Side-chain requirements for a nanobody against a Rhodobacterales N-acetylglutamate synthase

The chemical problem at this site is to cover a nonpolar patch, spread over strands and a helix, while accommodating the lysines and exposed backbone around it. The target is a GNAT-family N-acetylglutamate synthase from Rhodobacterales, and the binder is a nanobody. All structures and binding effects described here are computed and would need testing by experiment.

Target sequence: MECAIELSFAKSERDIEAVRSLMREYLVWHQIRYSESRDQLEKHVDYKAHELAIDRLPGEYDSPKSCFLMARRGHDALGCVAVRDLGEGIAEMRRMFVSPQAQGSGVGRRLATGIMKIASALGYATMRLNTGPLQTEAVNLYQKLGFKAVEPYNDLPPALRERLVFMECDLMSAEA

Starting nanobody: EVQLVESGGGLVQAGGSLRLSCVASGIPLADDFAAWYRQPPGNERDWVATIFRGAIHYADSVKGRFTVSRDNAKNTLYLQMNSLEPEDTATYYCWDFLQEIWGQGTLVTVSS

A model of the two together, with the target as the first chain:
């Protein structure tokens, strides 16, 4: 009998190291995925800076208005997602990753709805995100959850920013 | 069986006070995350306040009038409501994120 998939906050150093491991797996996946595409997104991503940011986690997510949410089966970390403060009542969904072994199991939807509920309960009115264009399953999921495409809202280098999809949803709606 | 049971609602005059309780049974309340919501008659459920990682967050409409506290020994979340206004009339619910459950609610009616 297999353990159920459970959501939890990443709190302990052991939890944060599991998040770091997932994020390193994400970076490897990202680099491979976009190296196979002709949009050249990967050439504009500073992977070394991302590796450093992962080493420094929890970093910006170590505040009362931010967190990491993890999905686990027993001791196996299956995925994560984070929320950070953008100011002005706006939250940003960050660090979404589901391990390939858990894809198609609904973990991504549970993480996304979970972090949206957390953001709502932390008082945010709006959630934003950005993602690469080849993450079509994620974009489709976000659209089903009420996200819509918006103009870029951050200060990333223009070459990178113009290649990303930016989305936003209203968190003041009913939770379900 | 896991349950959240709210209590302490009732009829109160504008300007009055009430203290709501939410008692969890079958599990401890989540150490890091519990919230109060309210549903005005005929309206959507609105966020009221959250306790998270030792910090307390309040909706603008209740800031300064409502206070959240928790007693871990009693497995209870409290909402102290002062300076009540007719707009505060609603069924009040507590919510535990990890179990994704709501209580049955407790009705607060504020008369003018």
């Amino acid at each position: 009998m297999e353990c159920a998939i459970e959501l939890s906050f990443a709190k302990s150093e052991r939890d944060i190291e599991a998040v770091r491991s997932l994020m390193r797996e994400y970076l490897v996946w990202h680099q491979i995925r976009y190296s196979e595409s002709r949009d050249q997104l990967e050439k504009h991503v500073d992977y070394k800076a991302h590796e450093l940011a992962i080493d420094r986690l929890p970093g910006e997510y170590d505040s009362p208005k931010s967190c990491f949410l993890m999905a686990r089966r027993g001791h196996d970390a299956l995925g994560c997602v984070a929320v950070r403060d953008l100011g002005e009542g706006i939250a940003e969904m960050r660090r979404m990753f589901v391990s390939p072994q858990a894809q198609g199991s609904g973990v991504g939807r549970r993480l996304a709805t979970g972090i949206m509920k957390i953001a709502s309960a932390l008082g945010y009115a709006t959630m934003r995100l950005n993602t690469g264009p080849l993450q079509t399953e994620a974009v489709n999921l976000y659209q089903k959850l009420g996200f819509k495409a918006v103009e870029p809202y951050n200060d990333l280098p223009p070459a990178l920013r113009e290649r990303l999809v930016f989305m936003e949803c209203d968190l003041m709606s009913a939770e379900a | 069986e896991v349950q959240l049971v709210e209590s302490g609602g009732g009829l109160v005059q504008a300007g009055g006070s009430l203290r709501l309780s939410c008692v969890a049974s079958g599990i401890p309340l989540a150490d890091d995350f519990a919230a109060w919501y309210r549903q005005p008659p005929g309206n959507e459920r609105d966020w009221v306040a959250t306790i998270f990682r030792g910090a307390i967050h309040y909706a603008d409409s209740v800031k300064g009038r409502f206070t959240v506290s928790r007693d871990n020994a009693k497995n209870t979340l409290y909402l102290q409501m002062n300076s009540l206004e007719p707009e505060d009339t609603a069924t009040y619910y507590c919510w535990d994120f990890l179990q994704e459950i709501w209580g049955q609610g407790t009705l607060v009616t504020v008369s003018s």

Residues are numbered sequentially along each chain, without an antibody numbering scheme. The patch comprises the target's Phe9, Cys67, Leu69, Ile118, Ala121 and Leu122, bordered by Lys11, Lys65 and Lys117. Every substitution is in the nanobody, and each trial is compared with the parent, the best design up to that point.

Trial 1. F33L replaces a CDR1 phenylalanine that rests against the target's Phe9, Ile118 and Ala121. The predicted gain is large, and the variant becomes the parent. Leu33 keeps Phe9 and Ile118 but gives up Ala121, while the binder's Asp31 forms a salt bridge with target Lys11. A smaller, flexible hydrophobe probably fits between strand and helix more easily than a rigid ring.

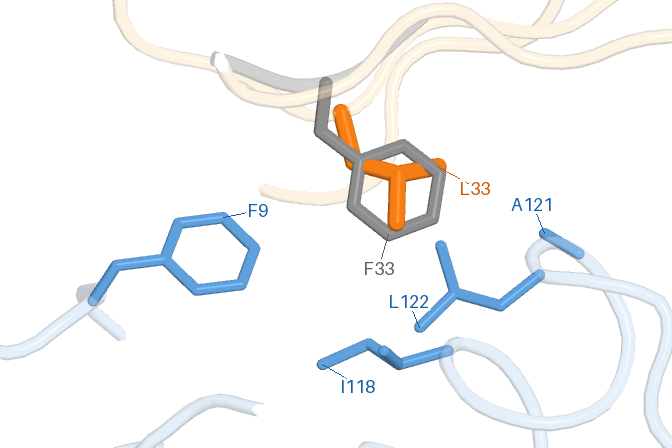
F33L beside Phe9, Ile118 and Ala121, with the old side chain gray, the new one orange and target residues blue. Each close-up shows one of several predicted models, with close polar atoms joined by dashes; the text counts only contacts that most of the models share.

Trial 2. H57F alters a CDR2 histidine lying against the target's Lys65 and Leu122. The modelled interaction gets stronger, and the substitution is kept. Phe57 retains both contacts and adds Pro64, while the binder's Asp32 engages Phe9 and Lys11. The larger, less polar ring plausibly suits leucine and the hydrocarbon stem of lysine.

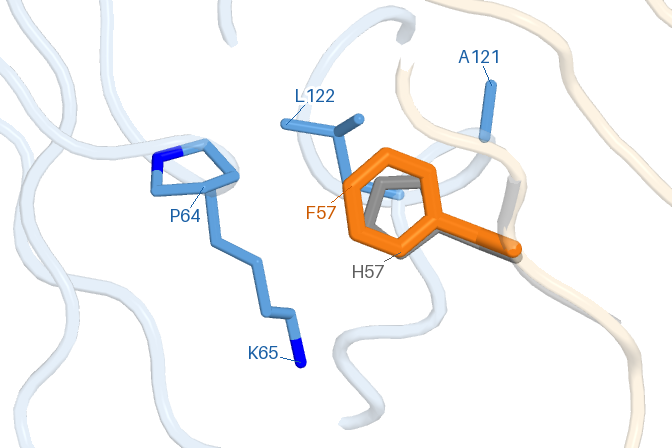
H57F near the target's Pro64, Lys65 and Leu122.

Trial 3. L98Y changes a CDR3 leucine in contact with target Phe9. The variant underperforms badly in silico and is discarded. Tyr98 only grazes Leu7, Ser8 and Phe9, suggesting that its rigid, polar-tipped ring cannot settle against this strand as leucine does.

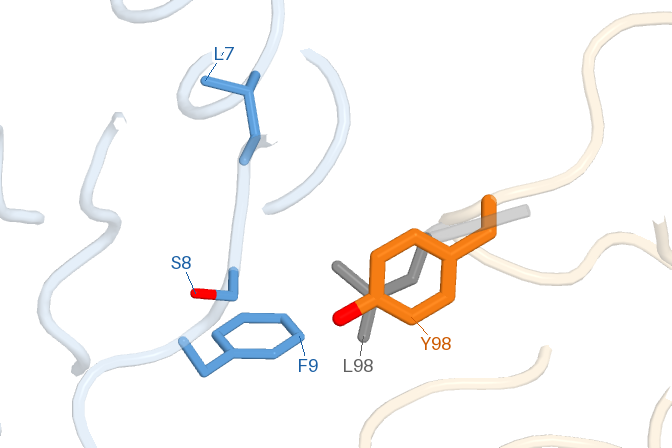
L98Y alongside the target's Leu7, Ser8 and Phe9.

Trial 4. A34N/R53D/A55G/E100D spans all three CDRs. In the parent, Ala34 has no stable contact, Arg53 hydrogen-bonds to the backbone of target Ala10, and Ala55 and Glu100 brush target Pro64 and Arg110, respectively. The set is predicted to stabilize the complex, and all four substitutions are carried forward. Asp53 forms a salt bridge with Lys11, which the binder's Asp32 releases, and Asp100 forms another with Lys117. Asn34 and Gly55 make no lasting contact. Better charge matching may contribute, but the trial singles out no substitution.

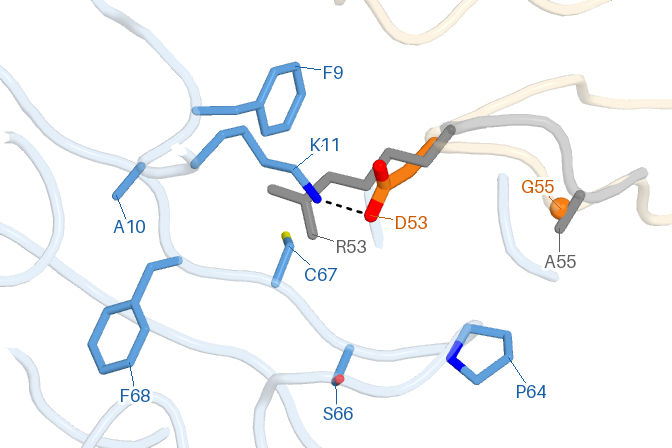
R53D and A55G near the target's Ala10, Lys11 and Pro64.

Trial 5. F57Y adds a hydroxyl to the ring that covers target Pro64, Lys65 and Leu122. The prediction is essentially unchanged, so the parent stands. Tyr57 keeps Lys65 and Leu122 but loses Pro64, which implies that the proline contact is not essential.

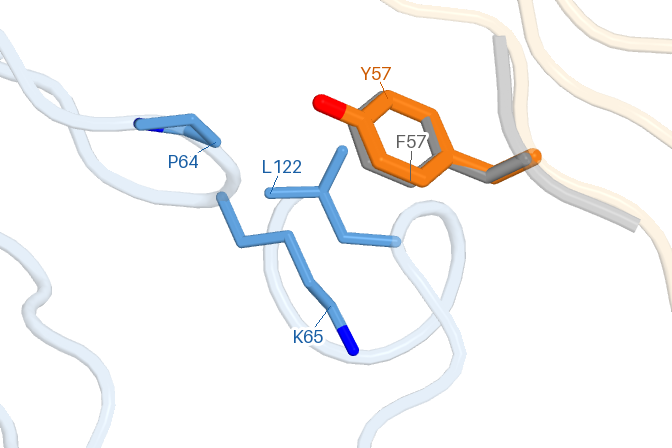
F57Y with the target's Pro64, Lys65 and Leu122.

Trial 6. T50M replaces a CDR2 threonine that touches target Ala121 and hydrogen-bonds to its backbone. By the model, the variant is far less likely to bind, and it is dropped. No reliable bound arrangement emerges, so its contacts cannot be interpreted. Methionine lacks the hydroxyl and may also be too long.

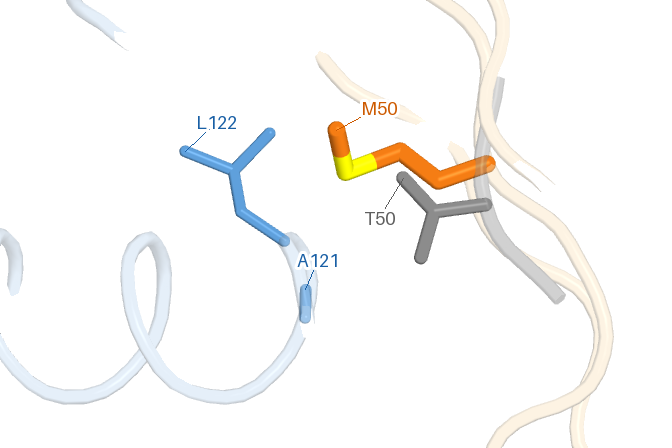
T50M near the target's Ala121 and Leu122.

Trial 7. T50V exchanges the hydroxyl of the same threonine, anchored on target Ala121, for a methyl group. A large predicted loss follows, and Thr50 stays. Val50 sits against Ala121 and Leu122 without the hydrogen bond, and the binder's Phe52 leaves Phe9. Because valine nearly matches threonine in shape, the missing bond is the likeliest cause here and a shared explanation for both variants.

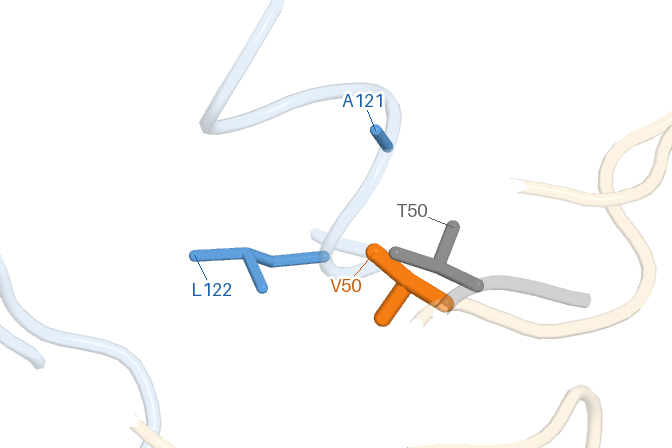
T50V beside the target's Ala121 and Leu122.

Trial 8. D53G removes the CDR2 carboxylate paired with target Lys11. The variant performs about as well in silico, and the parent is retained. Gly53 makes no persistent contact. The salt bridge therefore seems dispensable, perhaps because water competes for charges at the rim, and it is unlikely to explain trial 4 alone.

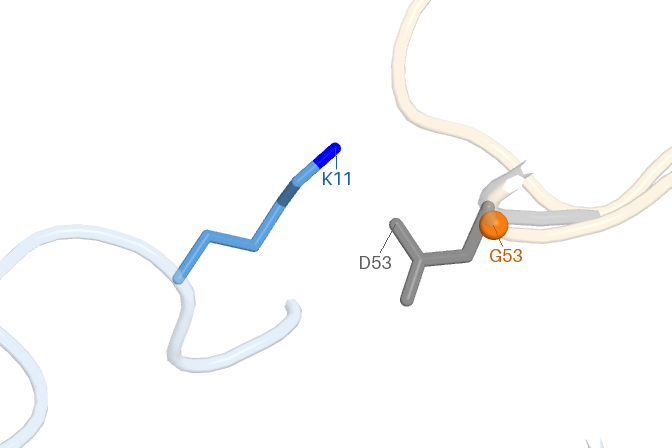
D53G next to the target's Lys11.

Trial 9. D31E/F52L/D53N/W95I alters four residues: Asp31 skims target Phe9, Phe52 covers Phe9 and Cys67, Asp53 pairs with Lys11, and Trp95 lies against Lys117. The modelled interaction gets much weaker, and the set is rejected. Glu31 gains a backbone hydrogen bond with Lys11, which Asn53 only brushes. Leu52 trades Cys67 for Leu122, and Ile95 loses steady contact. Removing two aromatic surfaces is a plausible cause, although neither is isolated.

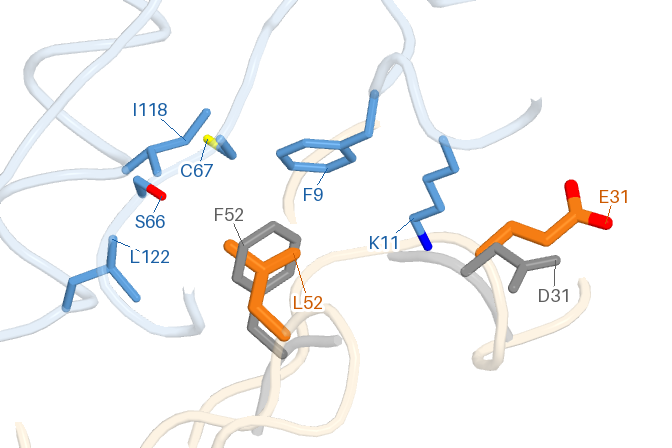
F52L and D31E near the target's Phe9, Lys11, Cys67 and Leu122.

Trial 10. F97T shortens a CDR3 residue that spans target Phe9, Leu69, Gly114 and Ile118. It is predicted to destabilize the complex and is not adopted. Thr97 reaches only Phe9, and the binder's Phe52 slips from Phe9 and Cys67 onto Leu122. A small polar side chain probably leaves this nonpolar hollow underfilled.

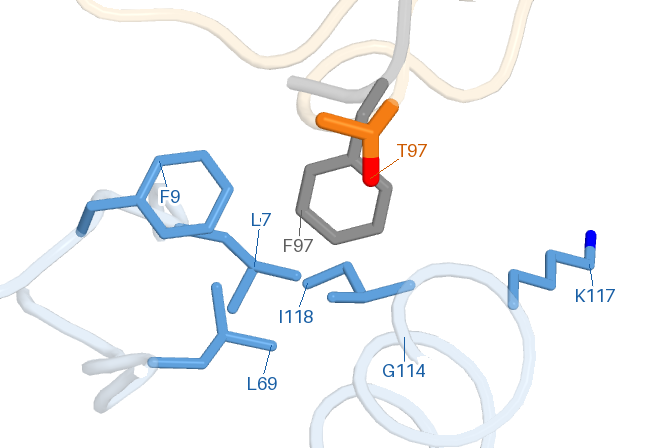
F97T among the target's Phe9, Leu69, Gly114 and Ile118.

Trial 11. L33R/D53F/F97L/L98F changes the Lys11 partner Asp53 and three residues around target Phe9. Of these, Leu33 also touches Ile118 and Ala121, Phe97 reaches Leu69, Gly114 and Ile118, and Leu98 now also meets Leu7 and Ser8. The predicted loss is large, leaving the parent in place. Arg33 keeps only Phe9, and Leu97 touches only Ala121. Phe53 lies against Phe9 and Lys11, and Phe98 adds Leu69. These additions may not offset a charge on the nonpolar patch and a vacated hollow, though the effects cannot be separated.

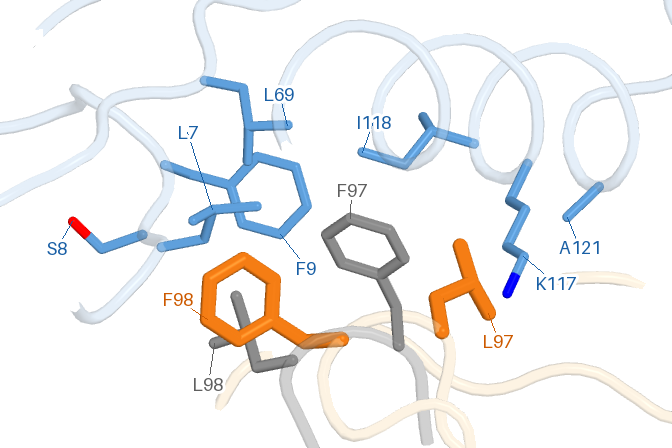
L98F and F97L near the target's Leu7, Phe9, Leu69 and Ile118.

Trial 12. F57L puts an aliphatic side chain in place of the ring on target Pro64, Lys65 and Leu122. The variant underperforms in silico, so Phe57 remains. Leu57 contacts Lys65 and Leu122, just as the tolerated tyrosine does, so the contacts do not explain the difference. Comparison of all four residues tried suggests a preference for a broad, six-membered ring.

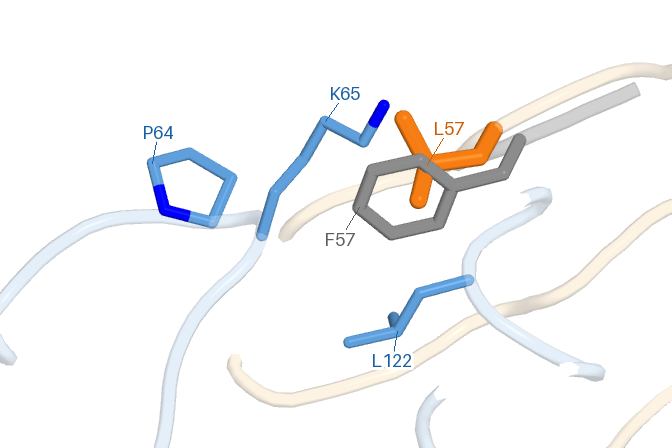
F57L facing the target's Pro64, Lys65 and Leu122.

Trial 13. F52Y adds a hydroxyl to the CDR2 ring resting on target Phe9 and Cys67. By the model, binding is about equally likely, and the parent is unchanged. Tyr52 moves onto Leu122 and hydrogen-bonds to the backbone of Ser66. The new interactions apparently balance the lost ones.

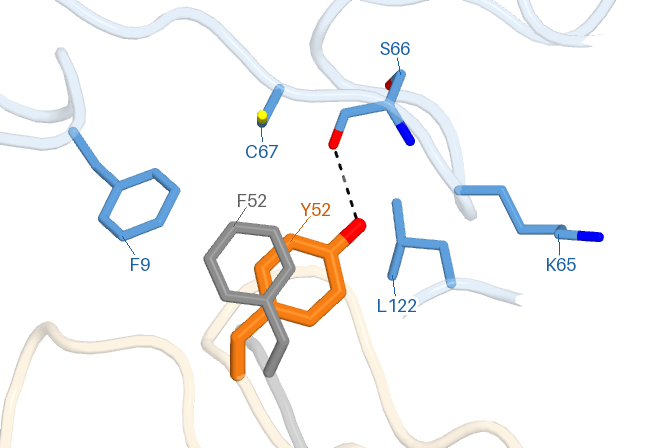
F52Y amid the target's Phe9, Ser66, Cys67 and Leu122.

Trial 14. A30S/D32S/D53G/G54D alters CDR1 and CDR2, where Ala30 and Gly54 lack stable contacts, Asp32 grazes target Phe9, and Asp53 pairs with Lys11. There is no clear predicted gain or loss, and the set is not kept. Ser30 and Ser32 brush Lys11 and Phe9, respectively, while Gly53 and Asp54 make no steady contact. These peripheral positions appear permissive.

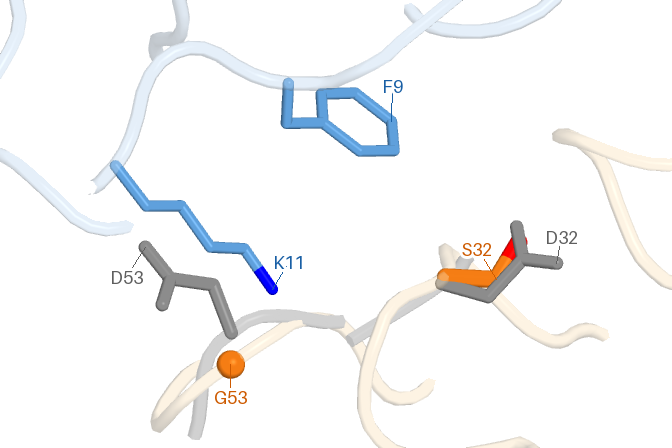
D53G and D32S beside the target's Phe9 and Lys11.

Trial 15. P28D/D32S/D53G/I56L again replaces Asp32 near target Phe9 and Asp53 at Lys11, together with two residues lacking stable contacts. The modelled interaction holds level, so the parent stays. Ser32 skims Phe9, the other three new residues remain unengaged, and the binder's Phe52 adds Leu122. Once more, the Lys11 salt bridge seems optional.

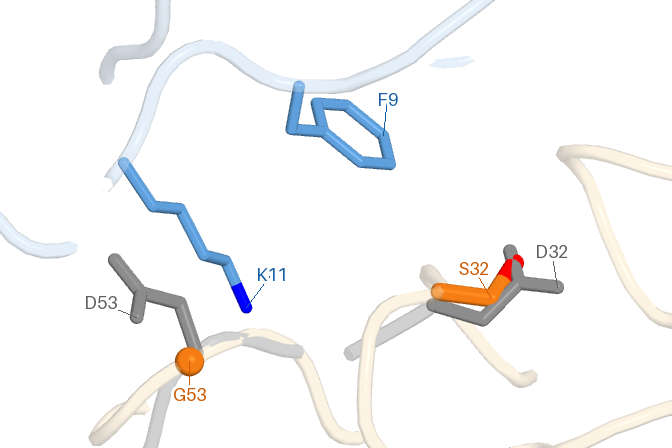
D53G and D32S near the target's Phe9 and Lys11.

Trial 16. D31G/L33Y/D53N/F57Y changes Asp31 at the edge of target Phe9, Leu33 on Phe9, Ile118 and Ala121, Asp53 at Lys11, and Phe57 on Pro64, Lys65 and Leu122. The combination is predicted to destabilize the complex greatly and is set aside. Gly31 makes a backbone hydrogen bond with Lys11, Asn53 scarcely reaches that lysine, and Tyr57 loses Pro64. Tyr33 exchanges Ala121 for Leu122, and the binder's Phe52 leaves Cys67. Since F57Y and removal of the Asp53 charge are each tolerated alone, the bulky Tyr33 is the main suspect, consistent with trial 1 but not isolated here.

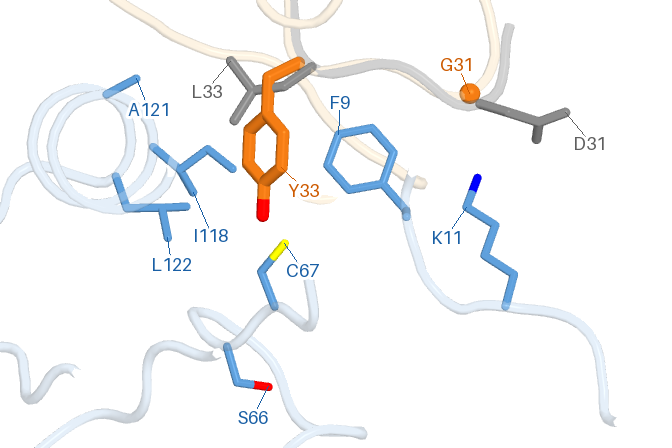
L33Y and D31G near the target's Phe9, Lys11, Ile118 and Leu122.

The best design is the product of trial 4, carrying F33L/A34N/R53D/A55G/H57F/E100D. It far outperforms the starting nanobody in silico, and its interface is modelled with confidence.

Final nanobody: EVQLVESGGGLVQAGGSLRLSCVASGIPLADDLNAWYRQPPGNERDWVATIFDGGIFYADSVKGRFTVSRDNAKNTLYLQMNSLEPEDTATYYCWDFLQDIWGQGTLVTVSS

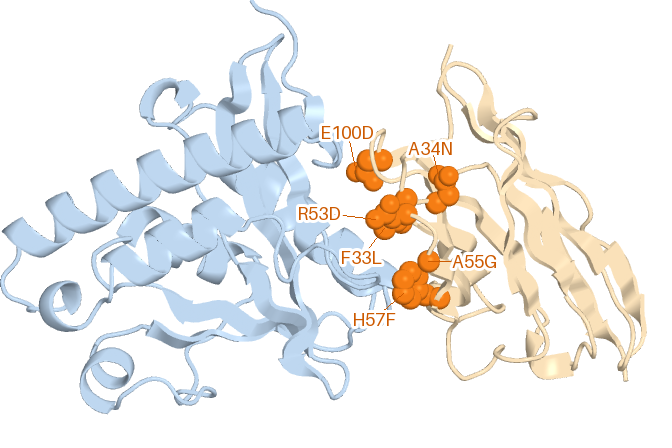
The final complex, with the target pale blue, the binder pale orange and side chains that differ from the start as orange spheres.

Against this target, the predictions favor closely fitted hydrophobes around Phe9 and a polar anchor on the Ala121 backbone. In the binder, this means leucine at 33 and 98, phenylalanine at 97 reaching Leu69 and Ile118, and threonine at 50 supplying the hydrogen bond. Phenylalanine or tyrosine serves at 52 and 57. Framework Trp47 also bonds to the Ala121 backbone but is never varied, while Trp95 and Asp100 meet Lys117 without being tested individually. The salt bridge from position 53 to Lys11 appears optional. The predictions argue against removing the hydroxyl at 50, placing an aromatic ring at 33 or tyrosine at 98, and shrinking the side chains at 57 or 97.